# Binder edits on a DUF2141 domain protein from Alphaproteobacteria

The surface covered here is a patch of strands and loops on a DUF2141 domain-containing protein from Alphaproteobacteria. It mixes exposed aromatic rings, prolines and glycines with acidic residues and a few basic ones. The binder is a 90-residue helical minibinder. All structures and binding outcomes below are computed predictions; nothing was measured, and whether any of these designs really binds is unknown.

Target sequence: MNMMTHALLATVLTTAMASQATAAEGAATLTLEIGSVAPTDGFLMVGLYNSEAGWNDGTAIAGTRAVVDGNQVTVVFADLPTGTYGVKMYHDVDADGEMDTNLMGIPSEPFAFSNNARGRFGPPEWTAAAFELSVDGSVHTISFE

Starting binder: SEEAERLKREILEKVKELSKASGGERERLLEEVMRLLRRLLKVAESEEDKKRAYRSVKELGREVDEPDLEEEDAEVIGAVLNYWFMRNSQ

Structure prediction before any mutation:
Amino acid sequence: MNMMTHALLATVLTTAMASQATAAEGAATLTLEIGSVAPTDGFLMVGLYNSEAGWNDGTAIAGTRAVVDGNQVTVVFADLPTGTYGVKMYHDVDADGEMDTNLMGIPSEPFAFSNNARGRFGPPEWTAAAFELSVDGSVHTISFE
Amino acid sequence: SEEAERLKREILEKVKELSKASGGERERLLEEVMRLLRRLLKVAESEEDKKRAYRSVKELGREVDEPDLEEEDAEVIGAVLNYWFMRNSQ
């Protein structure tokens, strides 16, 4: 085998690798722009989901605890495959694990979901909250209002 | 568990009654629904299979969605459920 034969094989592999690199699903970035956060204390507890099954049994594929230092918070999840995602979050205002309630014992901690979806008796259905993450990445806006 | 399933059936029956009630009867039924719900959620928190418990409570949420339920009552029930889901997600 001479050097020309090995060079041709390397060229073919390089071409195939370039094609695979353009389809690299683990290179996408999801940026969450989260607004109407009040009060401006505590933490946002953010969970990321990539399937209906995980959405429905409470199994996130990633999570983060973001400091609240204003009424807008940015959260970034890097190196994600392209595909379908959903987000659940709540605002843990005092981080003591205690539930804030009104006079009737009703919880008052804020929560929010991707697509600003709402559920009447729990989180919304996956189909309402699910969104697509493309190879170019995505900025997804969520509001607590 | 059998206790959880019994509590779910009782809650569903009481929510249907609540959706048709008014005045003091409505207030009494809401209090009973809330008592049953808190007991169910305590049982669910003690389950060894956390994923199954989560799915079971989510199924209850779908089943209590009565079309004639007053918005104020739905908001109360929904707030308790949403809080539980947030605290029991990973």
């Amino acid at each position: 085998m001479n050097m020309m034969t090995h060079a041709l094989l390397a060229t073919v592999l390089t071409t195939a690798m370039a094609s695979q690199a353009t389809a690299a699903e683990g290179a996408a970035t999801l940026t969450l722009e989260i607004g109407s956060v009040a009060p401006t204390d505590g933490f946002l507890m953010v969970g990321l989901y990539n399937s209906e099954a995980g959405w429905n049994d409470g199994t996130a594929i990633a999570g983060t605890r973001a400091v609240v230092d204003g009424n807008q918070v940015t959260v970034v999840f890097a190196d994600l495959p392209t595909g379908t995602y959903g987000v659940k979050m709540y605002h843990d205002v005092d981080a003591d694990g205690e539930m804030d309630t009104n006079l009737m014992g009703i919880p008052s901690e804020p929560f929010a979901f991707s697509n600003n979806a709402r559920g009447r008796f729990g989180p919304p259905e996956w189909t309402a909250a699910a969104f697509e993450l493309s190879v170019d990445g995505s900025v997804h806006t969520i509001s607590f209002e | 568990s059998e206790e959880a399933e019994r509590l779910k059936r009782e809650i569903l029956e009481k929510v249907k009654e609540l959706s048709k009630a008014s005045g003091g009867e409505r207030e009494r039924l809401l209090e009973e629904v809330m008592r049953l719900l808190r007991r169910l959620l305590k049982v669910a928190e003690s389950e060894e299979d956390k994923k199954r418990a989560y799915r079971s409570v989510k199924e209850l949420g779908r089943e209590v969605d009565e079309p004639d339920l007053e918005e104020e009552d739905a908001e109360v029930i929904g707030a308790v459920l949403n809080y539980w889901f947030m605290r029991n997600s990973q």

In the starting model, binder helices 3 and 4 did most of the work. Several nonpolar side chains gathered around the target's Phe121, while binder Met86 lay against Tyr90, Phe111 and Phe113. Around them ran a polar rim: binder Arg55 paired with Asp57, Arg62 with Glu125, and both Asp65 and Glu71 with Arg120. Each step below was compared with the reference, meaning the best design up to that point.

## Step 1: I77L

Ile77 sits on helix 4 of the binder, where it packed against the target's Phe121. The edit put leucine there. The binder with I77L was predicted to underperform the reference by a wide margin, so Ile77 stayed. Leu77 had no reliably placed position in the model. The two side chains are equally greasy and equal in size, so the contacts alone do not explain so large a drop; the different branching may have mattered.

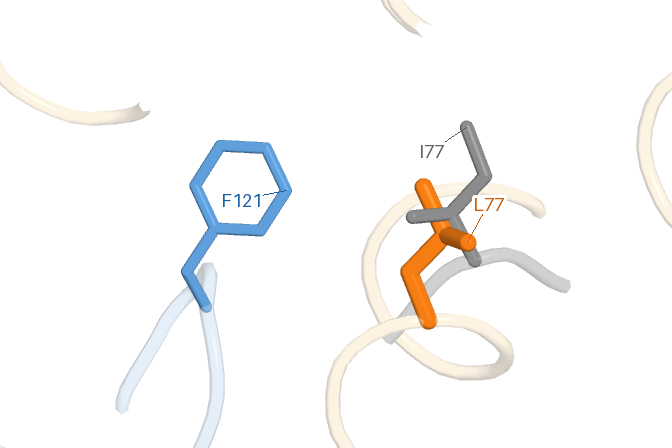
Close-up of I77L beside the target's Phe121, with the old side chain in gray, the new one in orange and the target residue in blue. The close-ups each come from a single predicted structure, whose polar contacts are dashed; the text goes by what most predictions agree on, which may be fewer bonds.

## Step 2: Y83K

Tyr83, also on helix 4, lay against the target's Met99 and Pro107. The edit swapped its ring for a long, positively charged chain. For the Y83K variant, predicted binding affinity held about steady, and the reference did not change. Lys83 kept both contacts and added a hydrogen bond to the backbone of Glu98, while the binder's Trp84 picked up Met99. Lysine's flexible chain probably replaced what the ring had offered without adding to it.

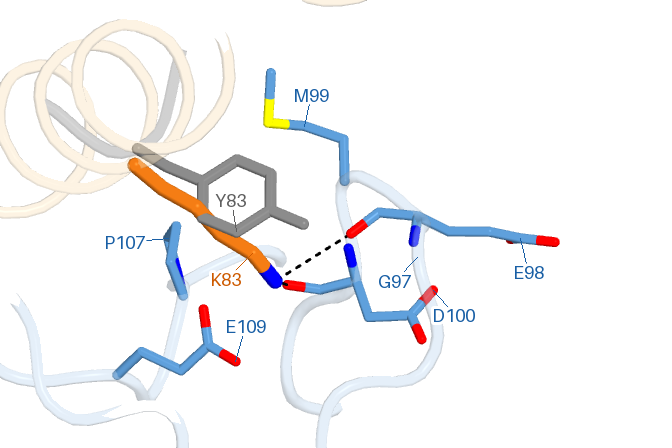
Close-up of Y83K with the target's Gly97, Glu98, Met99, Asp100, Pro107 and Glu109.

## Step 3: Y83M

The same tyrosine, still touching Met99 and Pro107, was next replaced by methionine, which is flexible and uncharged. Expected effect on affinity of Y83M: essentially none, and Tyr83 was kept. Met83 held on to Met99 and Pro107 and also reached Glu109. A nonpolar side chain gains little from touching a charged one, which may be why the extra contact did not show in the result.

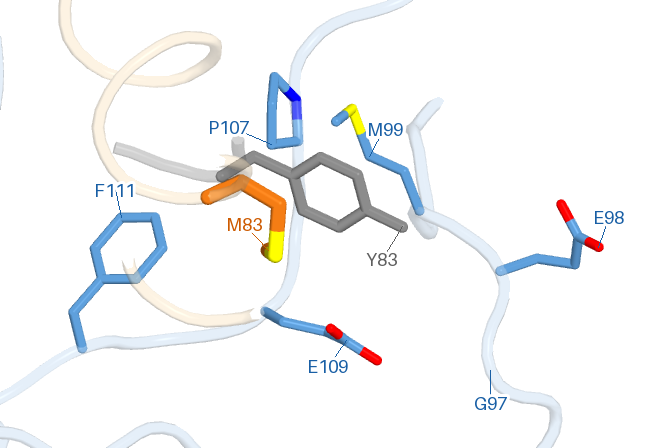
Close-up of Y83M with the target's Gly97, Glu98, Met99, Pro107, Glu109 and Phe111.

## Step 4: Y83S

Here Tyr83, with its contacts to Met99 and Pro107, gave way to serine, a much smaller polar residue. When Y83S was modeled, the complex with the target was predicted to be stabilized, and the design became the new reference. Ser83 still touched Met99 and Pro107 and formed a hydrogen bond to Glu109. Elsewhere, binder Arg38 gained a hydrogen bond to the backbone of Gly105, and Arg87 came against Met99. The bond to Glu109, which neither Lys83 nor Met83 had made, may have contributed, as may the shifts around it.

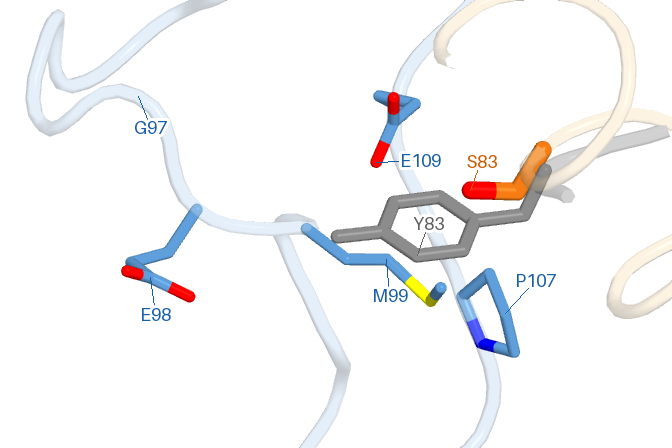
Close-up of Y83S with the target's Gly97, Glu98, Met99, Pro107 and Glu109.

## Step 5: D65L

Asp65 on helix 3 formed a salt bridge with the target's Arg120 and also packed on Phe121. The edit exchanged its negative charge for a greasy leucine. It was D65L that was being evaluated, and the resulting binder was predicted to be a far looser binder of the target than the reference, so Asp65 was retained. Leu65 still lay on Phe121, but the salt bridge was gone, and neighboring Val64 lost its own contact with Phe121. Losing the charge partner for Arg120 is the likely reason.

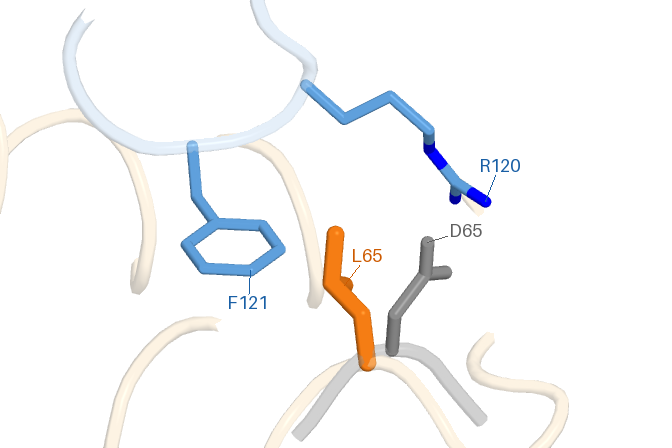
Close-up of D65L with the target's Arg120 and Phe121.

## Step 6: N82M

Asn82 on helix 4 touched the target's Phe111 and Gly122. The edit replaced its short polar amide with methionine's longer, nonpolar chain. The binder with N82M was predicted to outbind the reference, and Met82 was carried forward. It spread over Phe111, Phe113, Gly119, Gly122 and Pro123, although binder Met86 lost its contact with Phe111. The likely reason is that a flexible greasy chain covers this largely nonpolar ground better than an amide does.

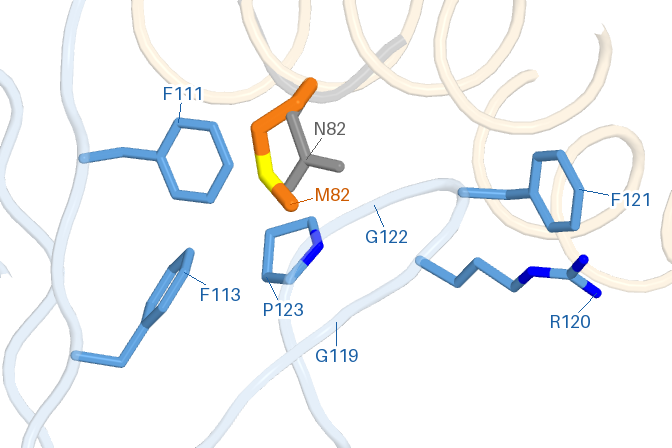
Close-up of N82M with the target's Phe111, Phe113, Gly119, Arg120, Phe121, Gly122 and Pro123.

## Step 7: L69S, A79G and R87A

Three edits came together. Leu69, in the loop between helices 3 and 4, packed on Phe121. Ala79 on helix 4 made only marginal contact with Ile106 and Pro107. Arg87, near the end of that helix, lay against Tyr90 and Met99, formed salt bridges with Asp92 and Glu109, and hydrogen-bonded to the backbone of Glu98. For the L69S, A79G and R87A variant, predicted binding affinity declined sharply, and all three original residues were kept. None of the new side chains had a dependable position. Removing a greasy contact and a charged anchor at once plausibly hurt, but the step cannot divide the blame.

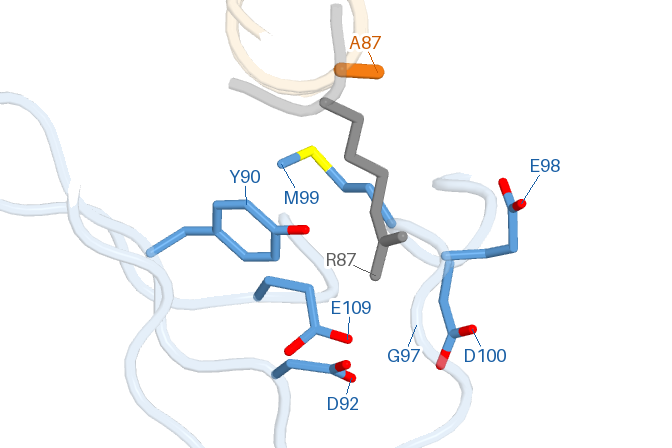
Close-up of R87A with the target's Tyr90, Asp92, Gly97, Glu98, Met99, Asp100 and Glu109.

## Step 8: S89H

Ser89, in the tail after helix 4, hydrogen-bonded to the target's Tyr49 and touched Gly58. The edit brought in histidine, a larger aromatic ring. Effect on affinity, S89H: none of note expected, and Ser89 remained. His89 kept Gly58 but not the hydrogen bond to Tyr49. Binder Met86 regained Phe111, while Lys51 lost Thr59. These small gains and losses may simply have offset one another.

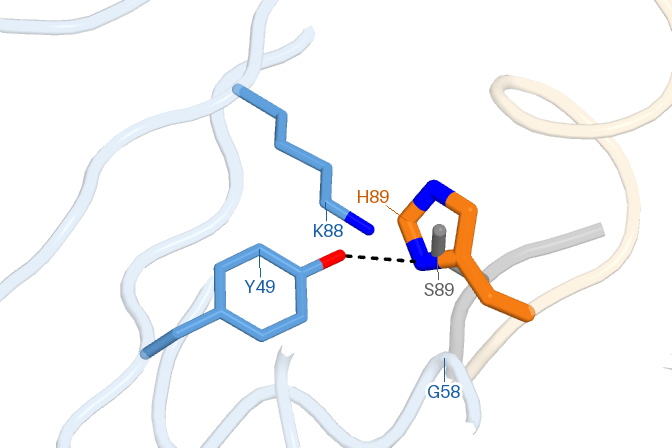
Close-up of S89H with the target's Tyr49, Gly58 and Lys88.

## Step 9: L81P

Leu81 sits within helix 4 and packed on Phe121. The edit put proline in its place. When L81P was modeled, the complex with the target was predicted to be severely destabilized, and Leu81 was kept. Pro81 had no trustworthy placement against the target. Proline cannot supply the backbone hydrogen bond that a helix normally uses, so the likely damage was to the helix itself, which carries much of the interface.

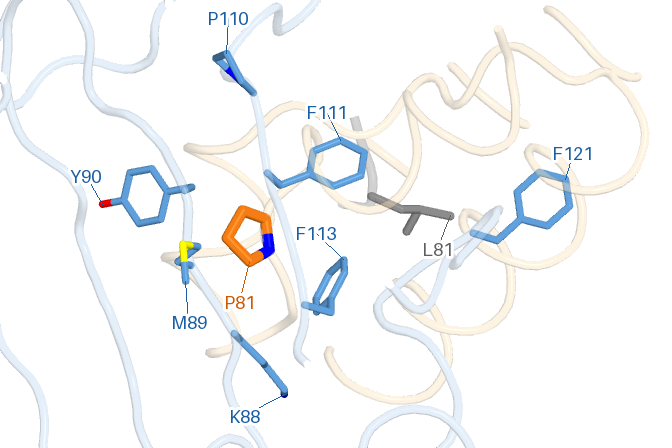
Close-up of L81P, laid onto the earlier design's pose, with the target's Lys88, Met89, Tyr90, Pro110, Phe111, Phe113 and Phe121.

## Step 10: A74D

Ala74, near the start of helix 4, was a small nonpolar contact for Phe121. The edit introduced a negatively charged aspartate. It was A74D that was being evaluated, and the resulting binder was predicted to be a much looser binder of the target than the reference; Ala74 stayed. Asp74 was not confidently placed. A charge facing an aromatic ring, among other greasy side chains, probably paid a price for losing water without finding a partner.

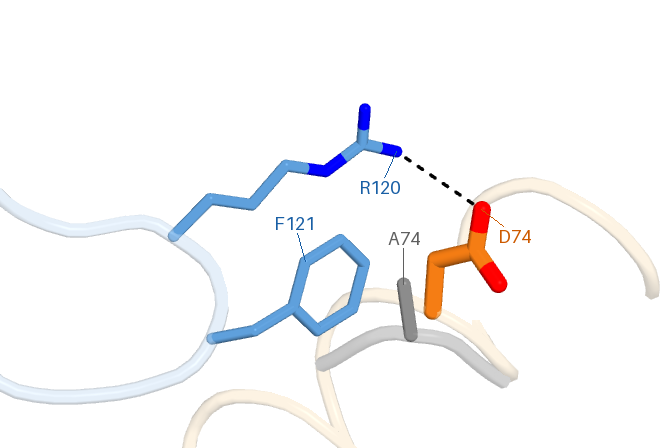
Close-up of A74D with the target's Arg120 and Phe121.

## Step 11: L69F

Leu69, the loop residue resting on Phe121, was replaced alone this time, by the bulkier, aromatic phenylalanine. The binder with L69F was predicted to underperform the reference badly, so Leu69 remained. Phe69 made no lasting contact with the target, and the salt bridge between binder Asp65 and Arg120 disappeared. The larger, rigid ring probably did not fit in leucine's place and disturbed its surroundings.

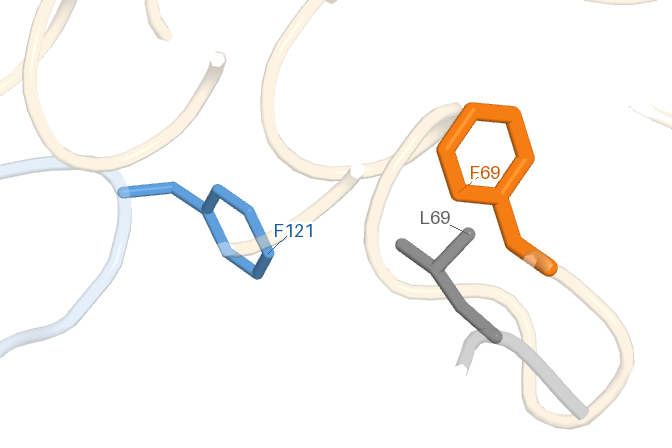
Close-up of L69F with the target's Phe121.

## Step 12: A74V

Ala74, still packed on Phe121, was changed to valine, which is a little larger and still nonpolar. For the A74V variant, predicted binding affinity held roughly steady, and alanine was kept. Val74 touched Arg120 as well as Phe121, while Met82 let go of Gly119. Valine's greasy character suits this spot as alanine's does, and the small gain in contact may have been canceled by the small loss.

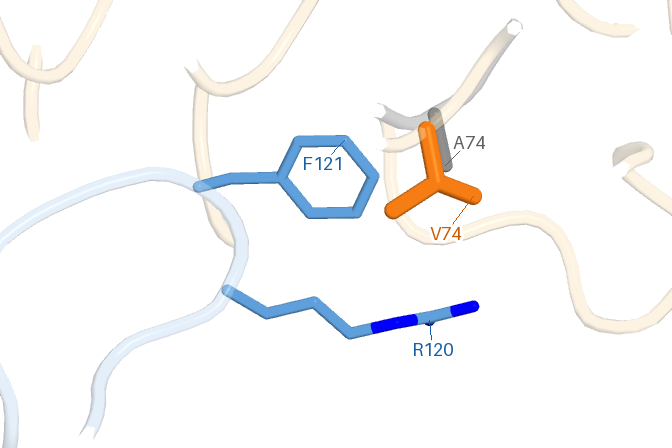
Close-up of A74V with the target's Arg120 and Phe121.

## Step 13: F85H

Phe85 on helix 4 lay on the target's Gly122 and Pro123. The edit exchanged it for histidine, a smaller and more polar ring. Effect on affinity, F85H: close to none expected, and Phe85 stayed in the reference. His85 kept Pro123 but dropped Gly122, while binder Lys58 gained a salt bridge with Glu125. An aromatic ring was still available to Pro123, which may be why the swap was tolerated.

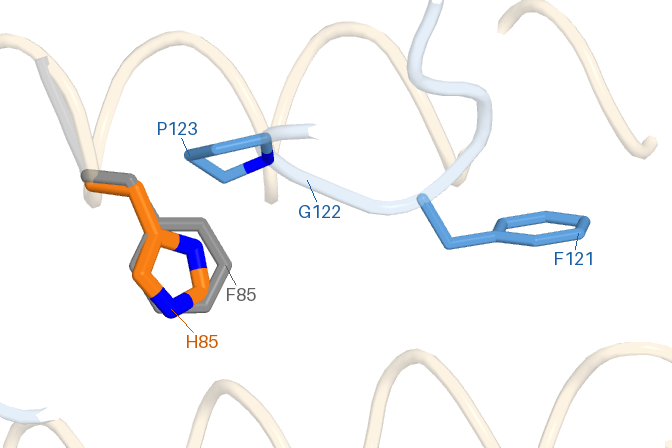
Close-up of F85H with the target's Phe121, Gly122 and Pro123.

## Step 14: G78S

Gly78, on the target-facing side of helix 4, only grazed Arg120 and Phe121. The edit gave it a small hydroxyl-bearing side chain. When G78S was modeled, the complex with the target was predicted to be largely unaffected, and Gly78 was kept. Ser78 packed on Phe121 and hydrogen-bonded to its backbone. That bond may have done little more than replace one with water.

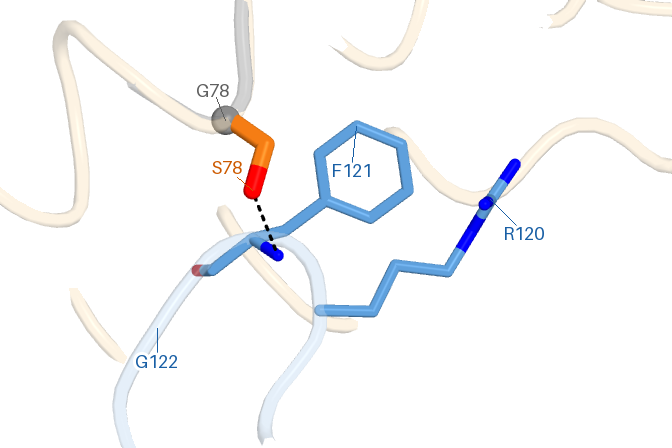
Close-up of G78S with the target's Arg120, Phe121 and Gly122.

## Step 15: V64I, E66K and M86L

Three edits were made at once. Val64 on helix 3 packed on Phe121. Glu66, on the same helix, had no steady target contact. Met86 on helix 4 lay against Lys88, Met89, Tyr90 and Phe113. It was V64I, E66K and M86L together that were being evaluated, and the resulting binder was predicted to be a tighter binder of the target than the reference; all three were carried forward. Ile64 stayed on Phe121, Lys66 still touched nothing steadily, and Leu86 gathered on Tyr90, Phe111 and Phe113. Better greasy packing could explain the gain, but no single edit can be credited.

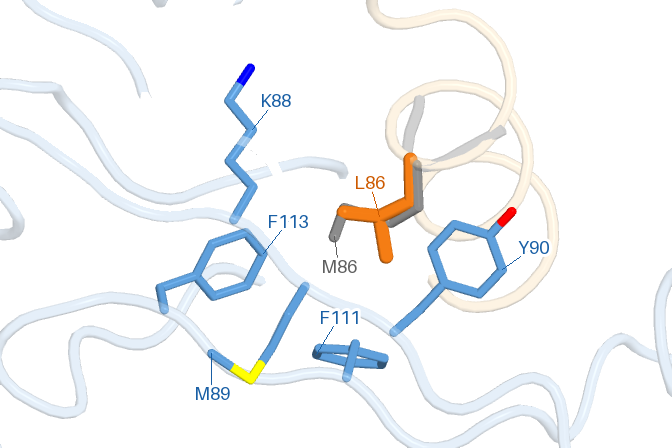
Close-up of M86L with the target's Lys88, Met89, Tyr90, Phe111 and Phe113.

## Step 16: Y54F, R55I and G61W

This step changed three residues of helix 3. Tyr54 packed on Asn56, Asp57 and Gly58 and hydrogen-bonded to Lys88. Arg55 formed a salt bridge with Asp57, and Gly61 barely met Phe121. The binder with Y54F, R55I and G61W was predicted to underperform the reference, and none of the three was kept. Phe54 retained Asp57 and Gly58 but lost the hydrogen bond, and Ile55 found no steady contact. Trp61 reached Gly122 and Pro123 and hydrogen-bonded to the backbone of Phe121. Lys51 took up a salt bridge with Asp57, but the one between Arg62 and Glu125 was lost, as was Ile77's contact with Phe121. The lost polar pairs probably outweighed the tryptophan's contacts, though the edits cannot be separated.

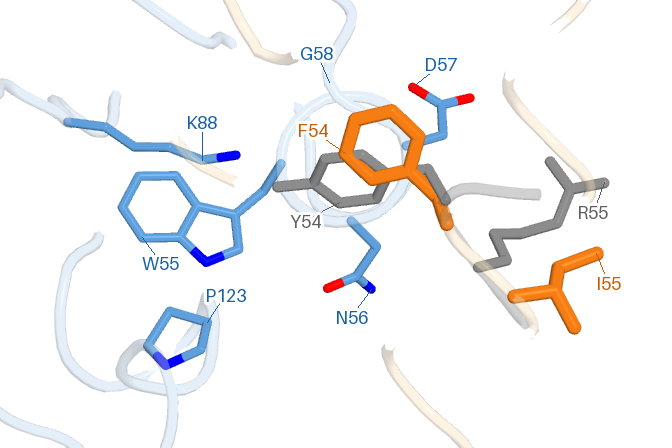
Close-up of Y54F and R55I with the target's Trp55, Asn56, Asp57, Gly58, Lys88 and Pro123.

## Step 17: Y54D

Tyr54, with its packing on Asn56, Asp57 and Gly58 and its hydrogen bond to Lys88, was next changed alone, to aspartate. For the Y54D variant, predicted binding affinity declined steeply, and Tyr54 was kept. Asp54 touched only Asp57, and neither Lys51's contact with Thr59 nor Arg55's packing on Asp57 survived. Two negative charges side by side repel, which likely added to the loss of the ring.

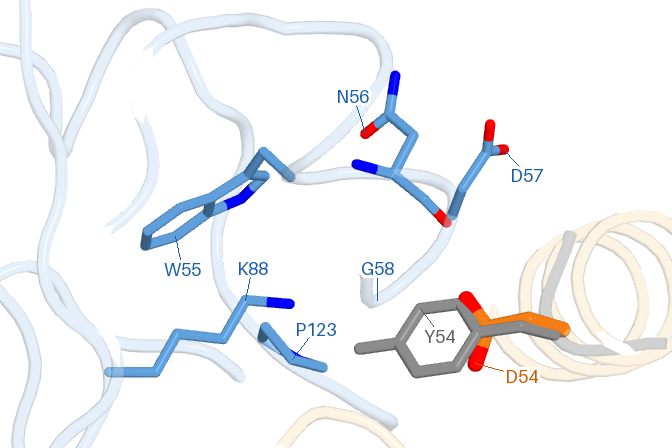
Close-up of Y54D with the target's Trp55, Asn56, Asp57, Gly58, Lys88 and Pro123.

## Step 18: G78T

Gly78, still only grazing Arg120 and Phe121, was replaced by threonine, which carries a hydroxyl and a methyl group. Effect on affinity, G78T: about neutral by prediction, so glycine stayed. Thr78 packed on both target residues and hydrogen-bonded to the backbone of Phe121. As with serine, the added contacts brought no visible gain, perhaps because they were offset by the cost of burying a polar group.

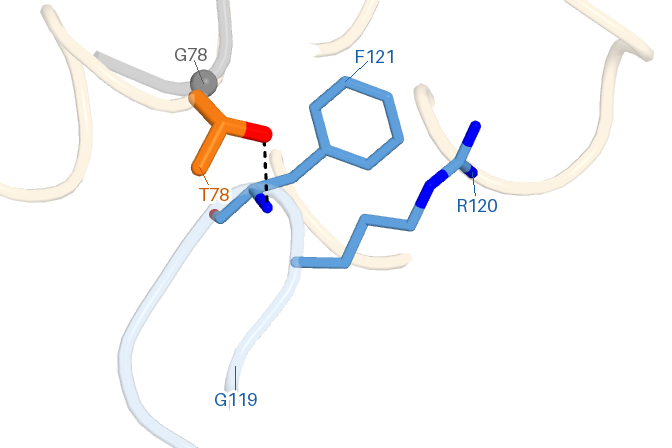
Close-up of G78T with the target's Gly119, Arg120 and Phe121.

## The resulting design

The overall best was the reference set in step 15. It carries V64I, E66K, N82M, Y83S and M86L, and was predicted to bind far better than the starting design.

Final binder: SEEAERLKREILEKVKELSKASGGERERLLEEVMRLLRRLLKVAESEEDKKRAYRSVKELGREIDKPDLEEEDAEVIGAVLMSWFLRNSQ

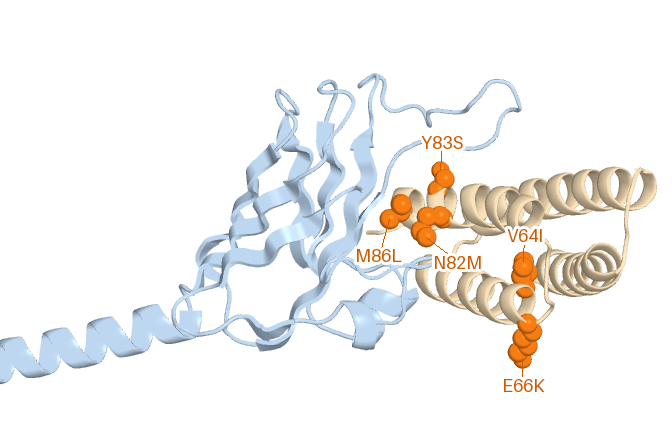
The whole final complex, with the target in pale blue, the binder in pale orange and the side chains that differ from the start as orange spheres.

## What this target wants from a binder

The predictions favor a greasy core around the target's Phe121, built from binder positions 64, 69, 74, 77 and 81. It is sensitive to shape: leucine at 77 and phenylalanine at 69 both cost a great deal. Position 74 accepted alanine or valine but not aspartate. The failure of proline at 81 argues for an intact helix and says little about which side chain is best there.

Next to that core, position 82 favors a long nonpolar chain across Phe111, Phe113 and Pro123. Leucine at 86 suits the neighboring aromatics, but its benefit, like that of isoleucine at 64, was seen only in a joint change. Position 85 worked equally well with phenylalanine or histidine.

The rim calls for matched polar partners. Aspartate at 65, facing Arg120, should be kept, as should tyrosine at 54, whose replacement by aspartate beside Asp57 was very costly. Arginine at 55 and at 87 probably matters for the acidic residues nearby, though each was removed only along with other edits. At 83, serine was favored over tyrosine, lysine and methionine, but its hydrogen bond to Glu109 was absent from the final model, so the reason remains open.

Positions 78 and 89 were tolerant, and new contacts there bought nothing. The things to avoid are unpaired charge against Phe121, negative charge beside Asp57, proline within helix 4, and the assumption that more contacts mean tighter predicted binding.